User: How can a nanobody grip a surface that mixes charged side chains, exposed loop backbone and a small hydrophobic patch? The target is a thioredoxin-like fold domain-containing protein from Nitidulidae.

Target: MDTLTGCQVLKKDGKLKNAEDILNPKITTVIYLFTAGHVTGRDIVLKTLKKVYHESKRRGGSWEVFFVSSDKSEEAFKAEFFSDKHGNWYALPYNDPRCEELRYKYNISSLPNVVVVRTDGEVVTLNGREDLESIGINVIVTWG

Starting nanobody: EVQLVESGGGLVQAGGSLRLSCVASGITISDHAMAWYRQPPGNERDWVATIVNDFTIYADSVKGRFTVSRDNAKNTLYLQMNSLEPEDTATYYCWDVGNEIWGQGTLVTVSS

This is the structural model for those sequences.
């Protein structure tokens, strides 16, 4: 929660929204998705995350996903985010300073990477990519 | 109820042109992010293009040949396809990004 306070984020409909309006009391878990359109191996991670995100919304929607792009241009970022590979979640704006802050905070050294945290700041996992690859949609149980 | 209805598909010779239409009801198309996808026979759906507000983005395979536009008065999304190749043969779908609603599709066949 505190990391995104005052941040505007992009919805897939092209509109900017305040992160604090999105992170209402029902949202307990924030998922940071670190990737880019050129990243090898992102497809399986995105496919699985999209499935489990949809299931989370069906169950009452306590999760939210924020794409933190490492795309090399704004055009590449938009092509990635607005494609069908991404679920109906949010992205930090291209080149928003929070992108680099989050990559530093969670020691992001390889892509794709998925970090799962509670809104109070507790880290659920720094290995969300590996979880998605190994147990698939069962992360809905383990990430809580 | 949101509905998307594609039309304008058909048989066309390689090098030819075709314009697809997607008529929307239940939404005002200018307020939504819209996309075109295609599904070649026996393959998965592939992204073709997206239009959001004032910008458009195209898959590399169609850049320079395809153009997305809309007519807000007719609540219609268009895909202008030029320099068609046999590899463009597919069922083409329009997609409401925000509502995650598909149309029924329109078949385009490009003969060599």

Advisor: It has to cover the nonpolar surface while giving partners to the polar groups it buries. At the start, the binder's CDR2 meets the target's helical K78, A79 and F82, CDR3 reaches loop residues K12 and N88, and the framework binds E75 and D84. Numbering is sequential along each chain. All structures and binding changes here come from calculation, not experiment.

User: What does F55->V in CDR2 do?

Advisor: Predicted affinity rises, making this the working design. The phenylalanine lay against the target's K78, which valine only grazes. The binder shifts, gaining a hydrogen bond from its E100 to the target's N88 but losing its K63 salt bridge to E75. The gain may owe more to repositioning than to valine's own contact.

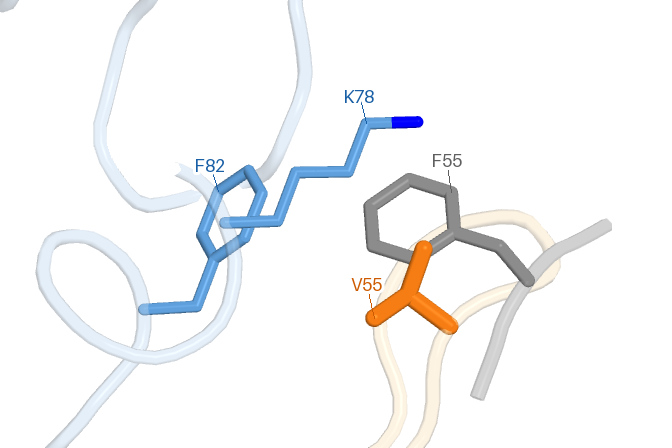
F55->V near target K78 and F82, with the old side chain gray, the new one orange and target residues blue. The close-ups each come from a single predicted structure, whose polar contacts are dashed; only those that persist from model to model count as bonds in the text.

User: And T50->I + G98->A?

Advisor: The pair scores above the working design and is kept. In CDR2, I50 brushes the target's K78 and A79 as well as F82. In CDR3, A98 makes a backbone hydrogen bond to N88, where glycine only skimmed D13. The pose shifts again, restoring a bond from binder Y37 to the target's D84 backbone. Neither swap can be credited alone.

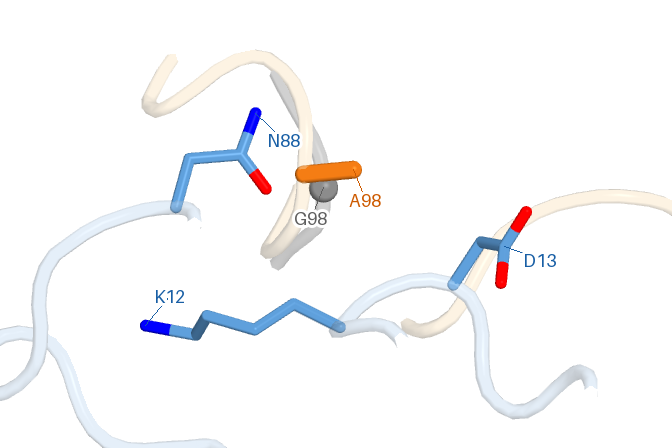
G98->A near target K12, D13 and N88, with the old binder overlaid on the new pose.

User: What about V52->N + N53->T in CDR2?

Advisor: The modelled interaction gets weaker. Both new residues hydrogen-bond to the target, at D13 and K15, but V52's contact with F82 and N53's bond to the G14 backbone disappear. The binder moves and its Y37 lets go of D84. The new polar contacts apparently fail to repay those losses.

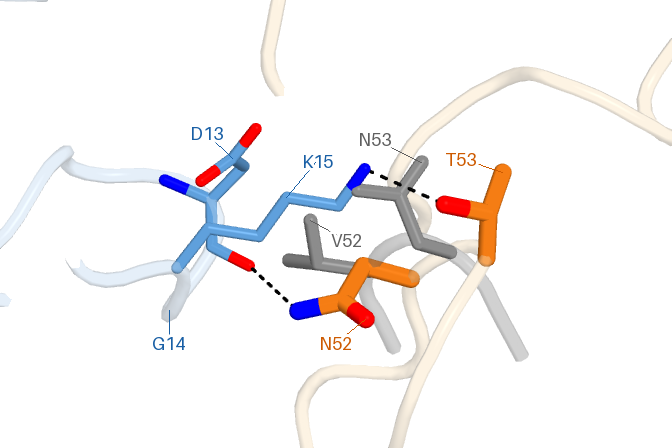
V52->N + N53->T near target D13, G14 and K15, with the old binder overlaid on the new pose.

User: How does V52->L + I57->R + W95->H + A98->H fare?

Advisor: It scores far below the working design. The nanobody adopts a different pose, with R57 and H98 bonding to the target's S134 and N138. The old contacts at all four positions are gone, including binder W95's with S83 and D84, and no single culprit can be identified.

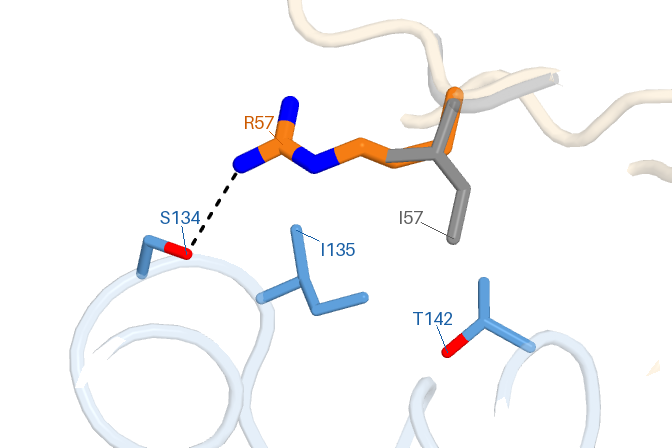
I57->R near target S134, I135 and T142, with the old binder overlaid on the new pose.

User: And V52->F alone?

Advisor: The predicted loss is large. Valine rested against the target's F82, whereas phenylalanine yields no reliable binding arrangement. The ring may be too bulky among these particular neighbors.

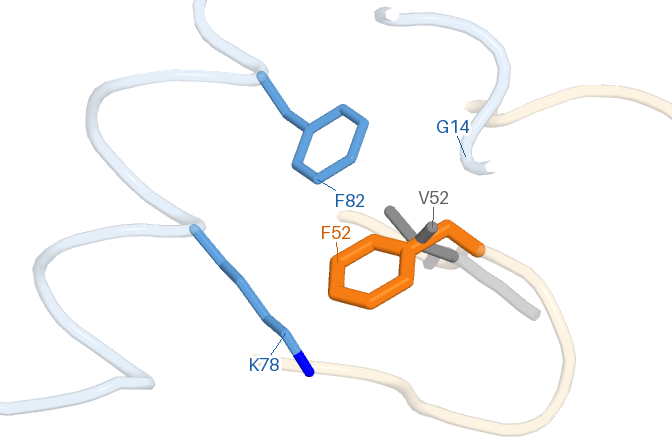
V52->F near target G14, K78 and F82.

User: What happens with T28->I + I50->T + N53->G + V97->I?

Advisor: The calculation strongly disfavors it. Position 28 stays out of contact, and T50 gains a hydrogen bond to the target's F82 backbone. However, G53 loses the bond to G14, I97 keeps K12 but loses F82, and binder W95 leaves S83 and D84. These scattered losses plausibly outweigh the new bond.

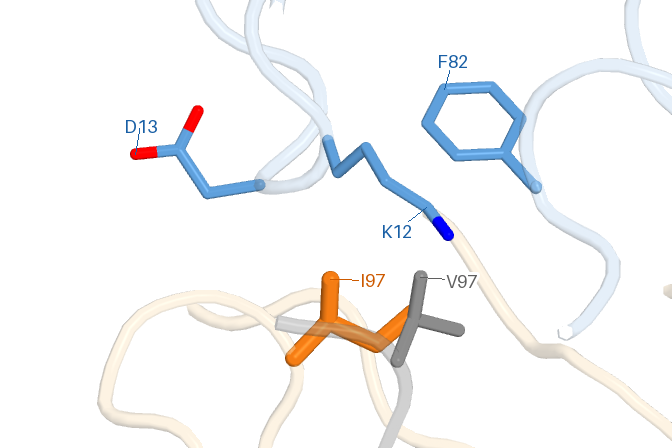
V97->I near target K12, D13 and F82.

User: What about E100->R in CDR3?

Advisor: Predicted affinity falls sharply, and the binder's placement becomes uncertain. E100 formed a salt bridge with the target's K50, so reversing its charge probably turns attraction into repulsion.

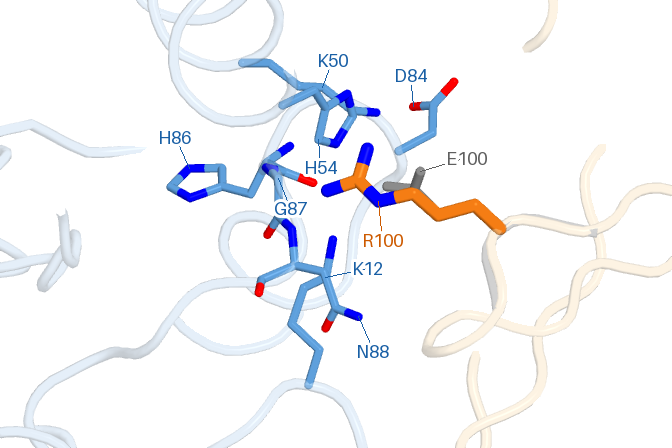
E100->R near target K12, K50 and N88, with the variant overlaid on the earlier pose.

User: And A33->L in CDR1?

Advisor: That is a predicted loss. Leucine keeps alanine's contacts with the target's D13 and F82 and adds G14, but binder N53 loses its hydrogen bond to that glycine. The longer side chain may crowd the loop.

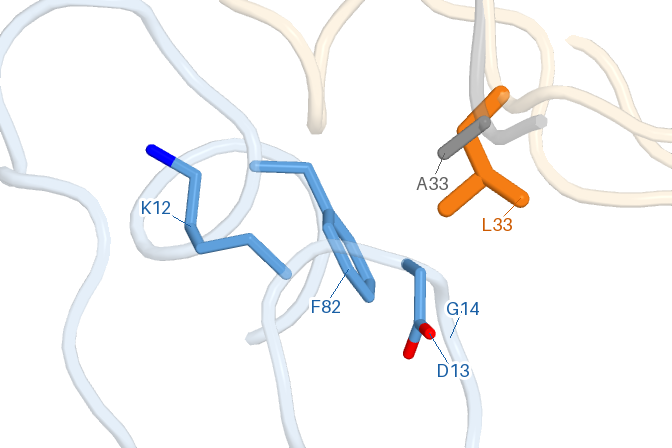
A33->L near target D13, G14 and F82.

User: How about V52->I + I57->P + W95->Y + E100->K?

Advisor: It scores far lower, with no dependable pose. The replaced residues touched the target's helix, S83, D84 and K50. Another charge reversal opposite K50 is suspect, and proline could distort CDR2, but their effects cannot be separated.

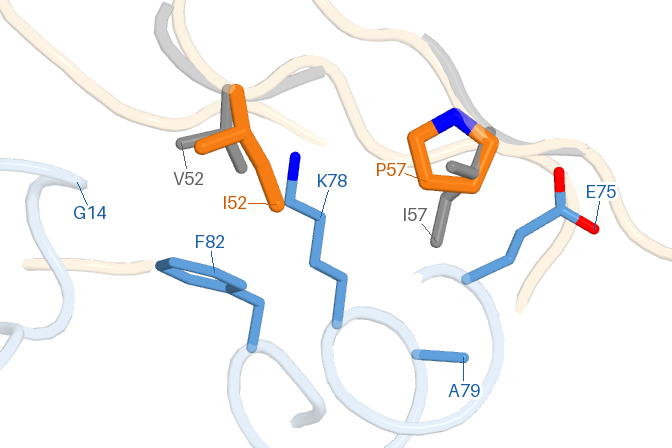
V52->I + I57->P near target E75, K78, A79 and F82, with the variant overlaid on the earlier pose.

User: What does V52->K do?

Advisor: The modelled interaction gets much weaker, and no convincing complex emerges. A charged side chain is probably a poor replacement for valine against the target's nonpolar F82.

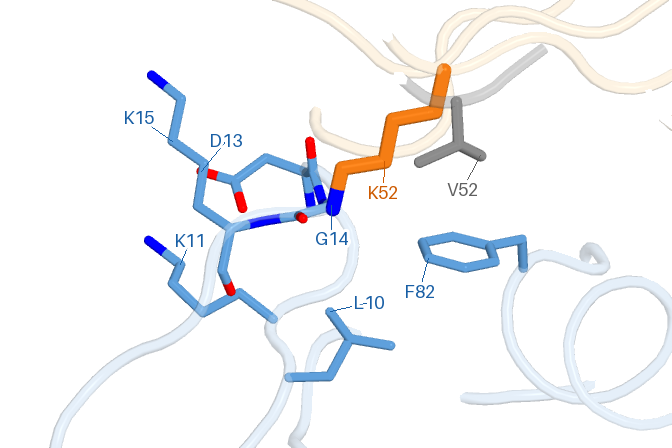
V52->K near target D13, K15 and F82, with the variant overlaid on the earlier pose.

User: And A33->P?

Advisor: The calculation favors it, so it joins the working design. Proline touches the target's D13 and F82 just as alanine did, while binder I57 loses A79. The contacts do not explain the gain, though proline may steady the backbone while remaining compact.

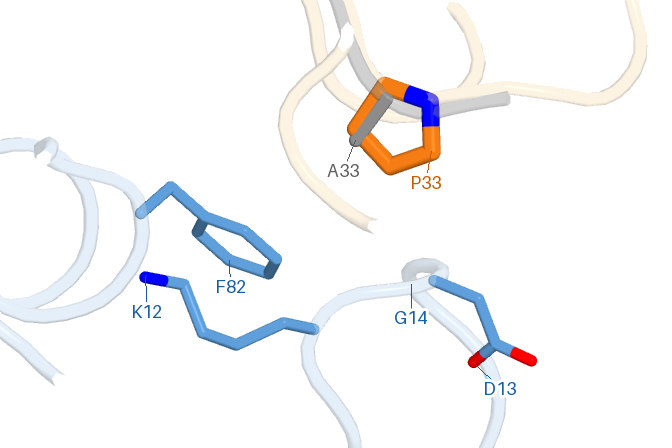
A33->P near target D13, G14 and F82.

User: What about D31->T + V97->L?

Advisor: Predicted affinity drops steeply, and the pose is unresolved. Binder D31 only grazed the target's D13, whereas V97 nestled against K12 and F82. Leucine may fit that space badly, but the CDR1 swap could also contribute.

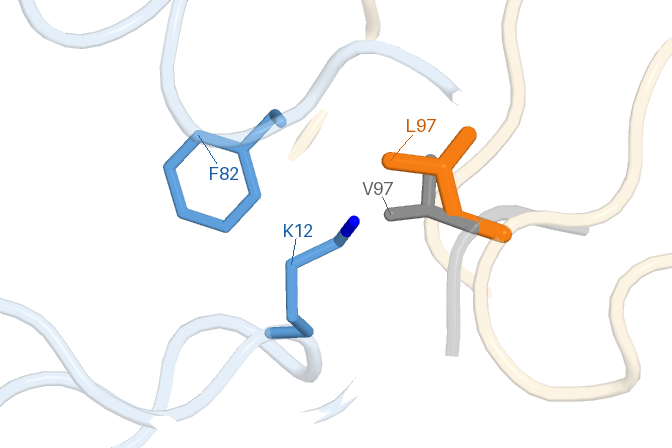
V97->L near target K12 and F82.

User: And V97->G + A98->N?

Advisor: This brings a large predicted loss. N98 keeps the backbone bond to the target's N88 but gives up alanine's contact with D13. Glycine has no side chain to cover K12 and F82, so lost packing is a likely contributor.

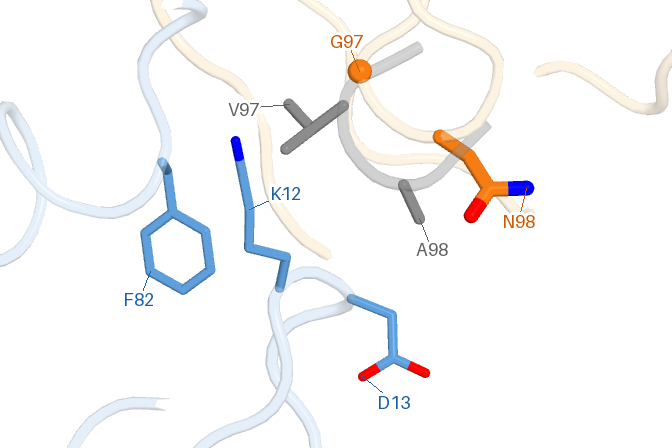
V97->G + A98->N near target K12, D13 and F82.

User: How does P33->T + I57->V do?

Advisor: It scores below the working design. T33 retains the target's D13 and F82 and adds hydrogen bonds to the K12 and D13 backbone, while V57 still reaches E75 and K78. The contacts offer no clear cause, though proline's rigidity or isoleucine's extra carbon may be missed.

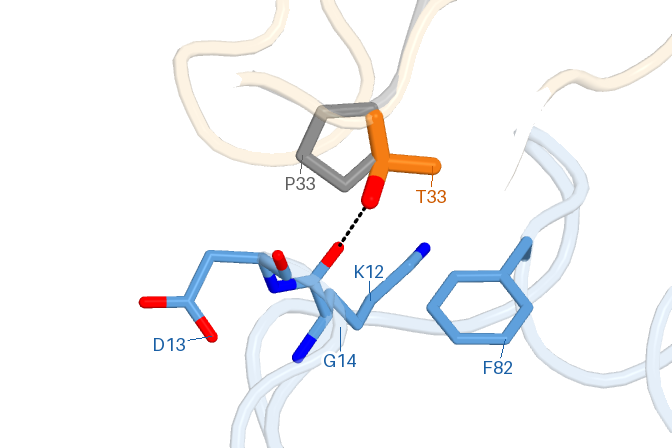
P33->T near target K12, D13 and F82.

User: What about I50->T + V52->F + V55->G + Y58->S?

Advisor: The modelled interaction gets stronger, and all four swaps are carried forward. F52 touches the target's K78 as well as F82, while T50 gives up isoleucine's contacts with A79 and F82. Position 55 stays off the interface, S58 skims E75, and binder I57 regains A79. Phenylalanine at 52 was disfavored alone, so smaller neighbors may now make room for it, although P33 has also arrived since then.

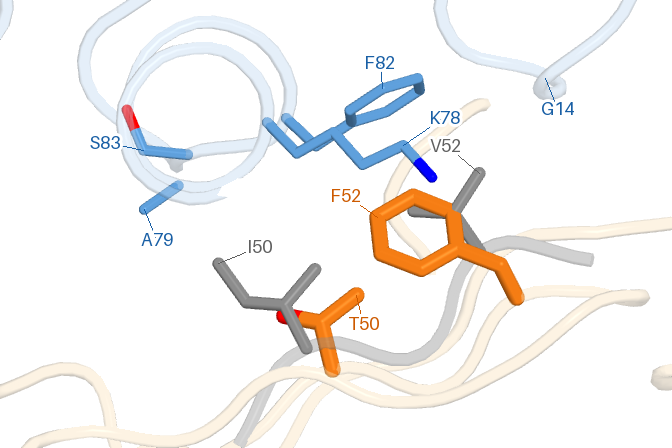
I50->T + V52->F near target K78, A79 and F82.

User: And P33->A + W95->Y?

Advisor: Predicted affinity falls a long way. Proline contacted the target's D13, G14 and F82, while alanine only brushes K12 and F82. In CDR3, tyrosine keeps D84 but loses tryptophan's contact with S83. Both smaller residues cover less of the site, and either could matter.

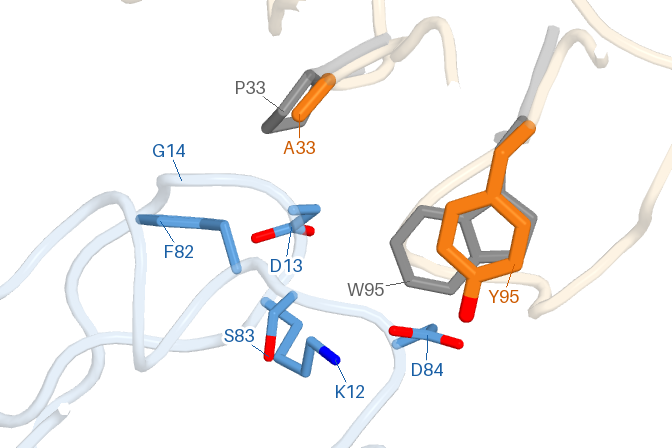
P33->A + W95->Y near target D13, F82, S83 and D84.

User: What does F52->D do?

Advisor: It is heavily disfavored by the calculation. Aspartate forms a salt bridge with the target's K78, but the ring's contact with F82 vanishes, as does binder K63's bridge to E75. The new ion pair apparently cannot make up for both.

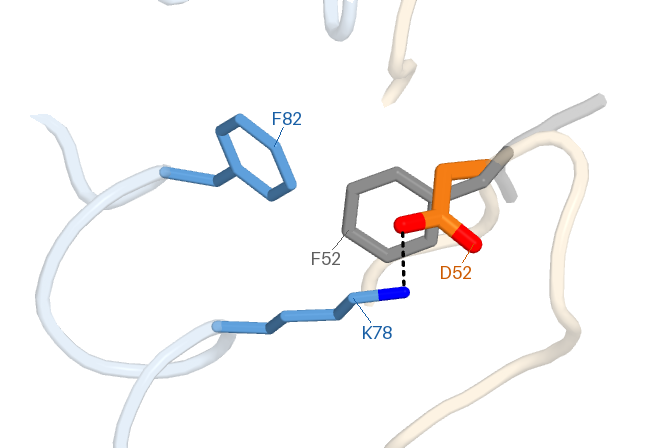
F52->D near target K78 and F82.

User: Which design comes out best overall?

Advisor: The one carrying A33->P + V52->F + F55->G + Y58->S + G98->A, with position 50 back at threonine. Its predicted binding is far stronger than the start's, and its interface is modelled with confidence.

Final nanobody: EVQLVESGGGLVQAGGSLRLSCVASGITISDHPMAWYRQPPGNERDWVATIFNDGTISADSVKGRFTVSRDNAKNTLYLQMNSLEPEDTATYYCWDVANEIWGQGTLVTVSS

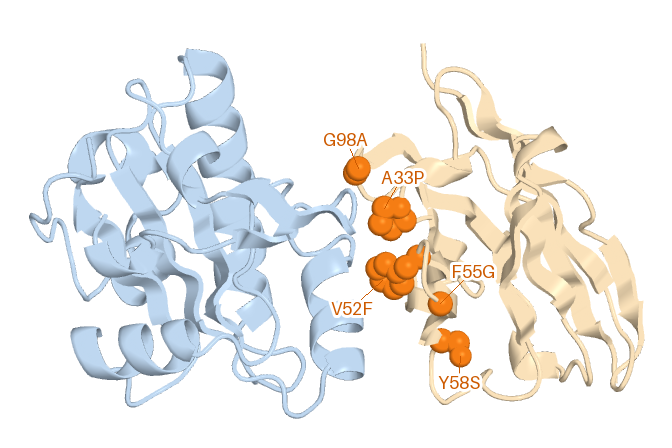
The final complex, with the target pale blue, the binder pale orange and side chains that differ from the start as orange spheres.

User: So what does this target want from a binder?

Advisor: The predictions favor nonpolar side chains around the target's F82: compact proline at binder position 33, valine at 97, and phenylalanine at 52 when accompanied by smaller CDR2 neighbors. Binder I57 and W47 extend that cover along the helix, while Y37, W95 and W102 gather around the target's D84, with Y37 supplying hydrogen bonds.

They also favor keeping the polar anchors: binder E100 opposite the target's K50, K63 opposite E75, and the backbone of A98 bonded to N88. They disfavor charge at 52, positive charge at 100, leucine at 33 and enlarging 52 in isolation. Every design replacing V97 or W95 also scores far lower, though always with other swaps present. Extra hydrogen bonds or salt bridges bring no predicted gain in the designs that give up packing around F82 to make them.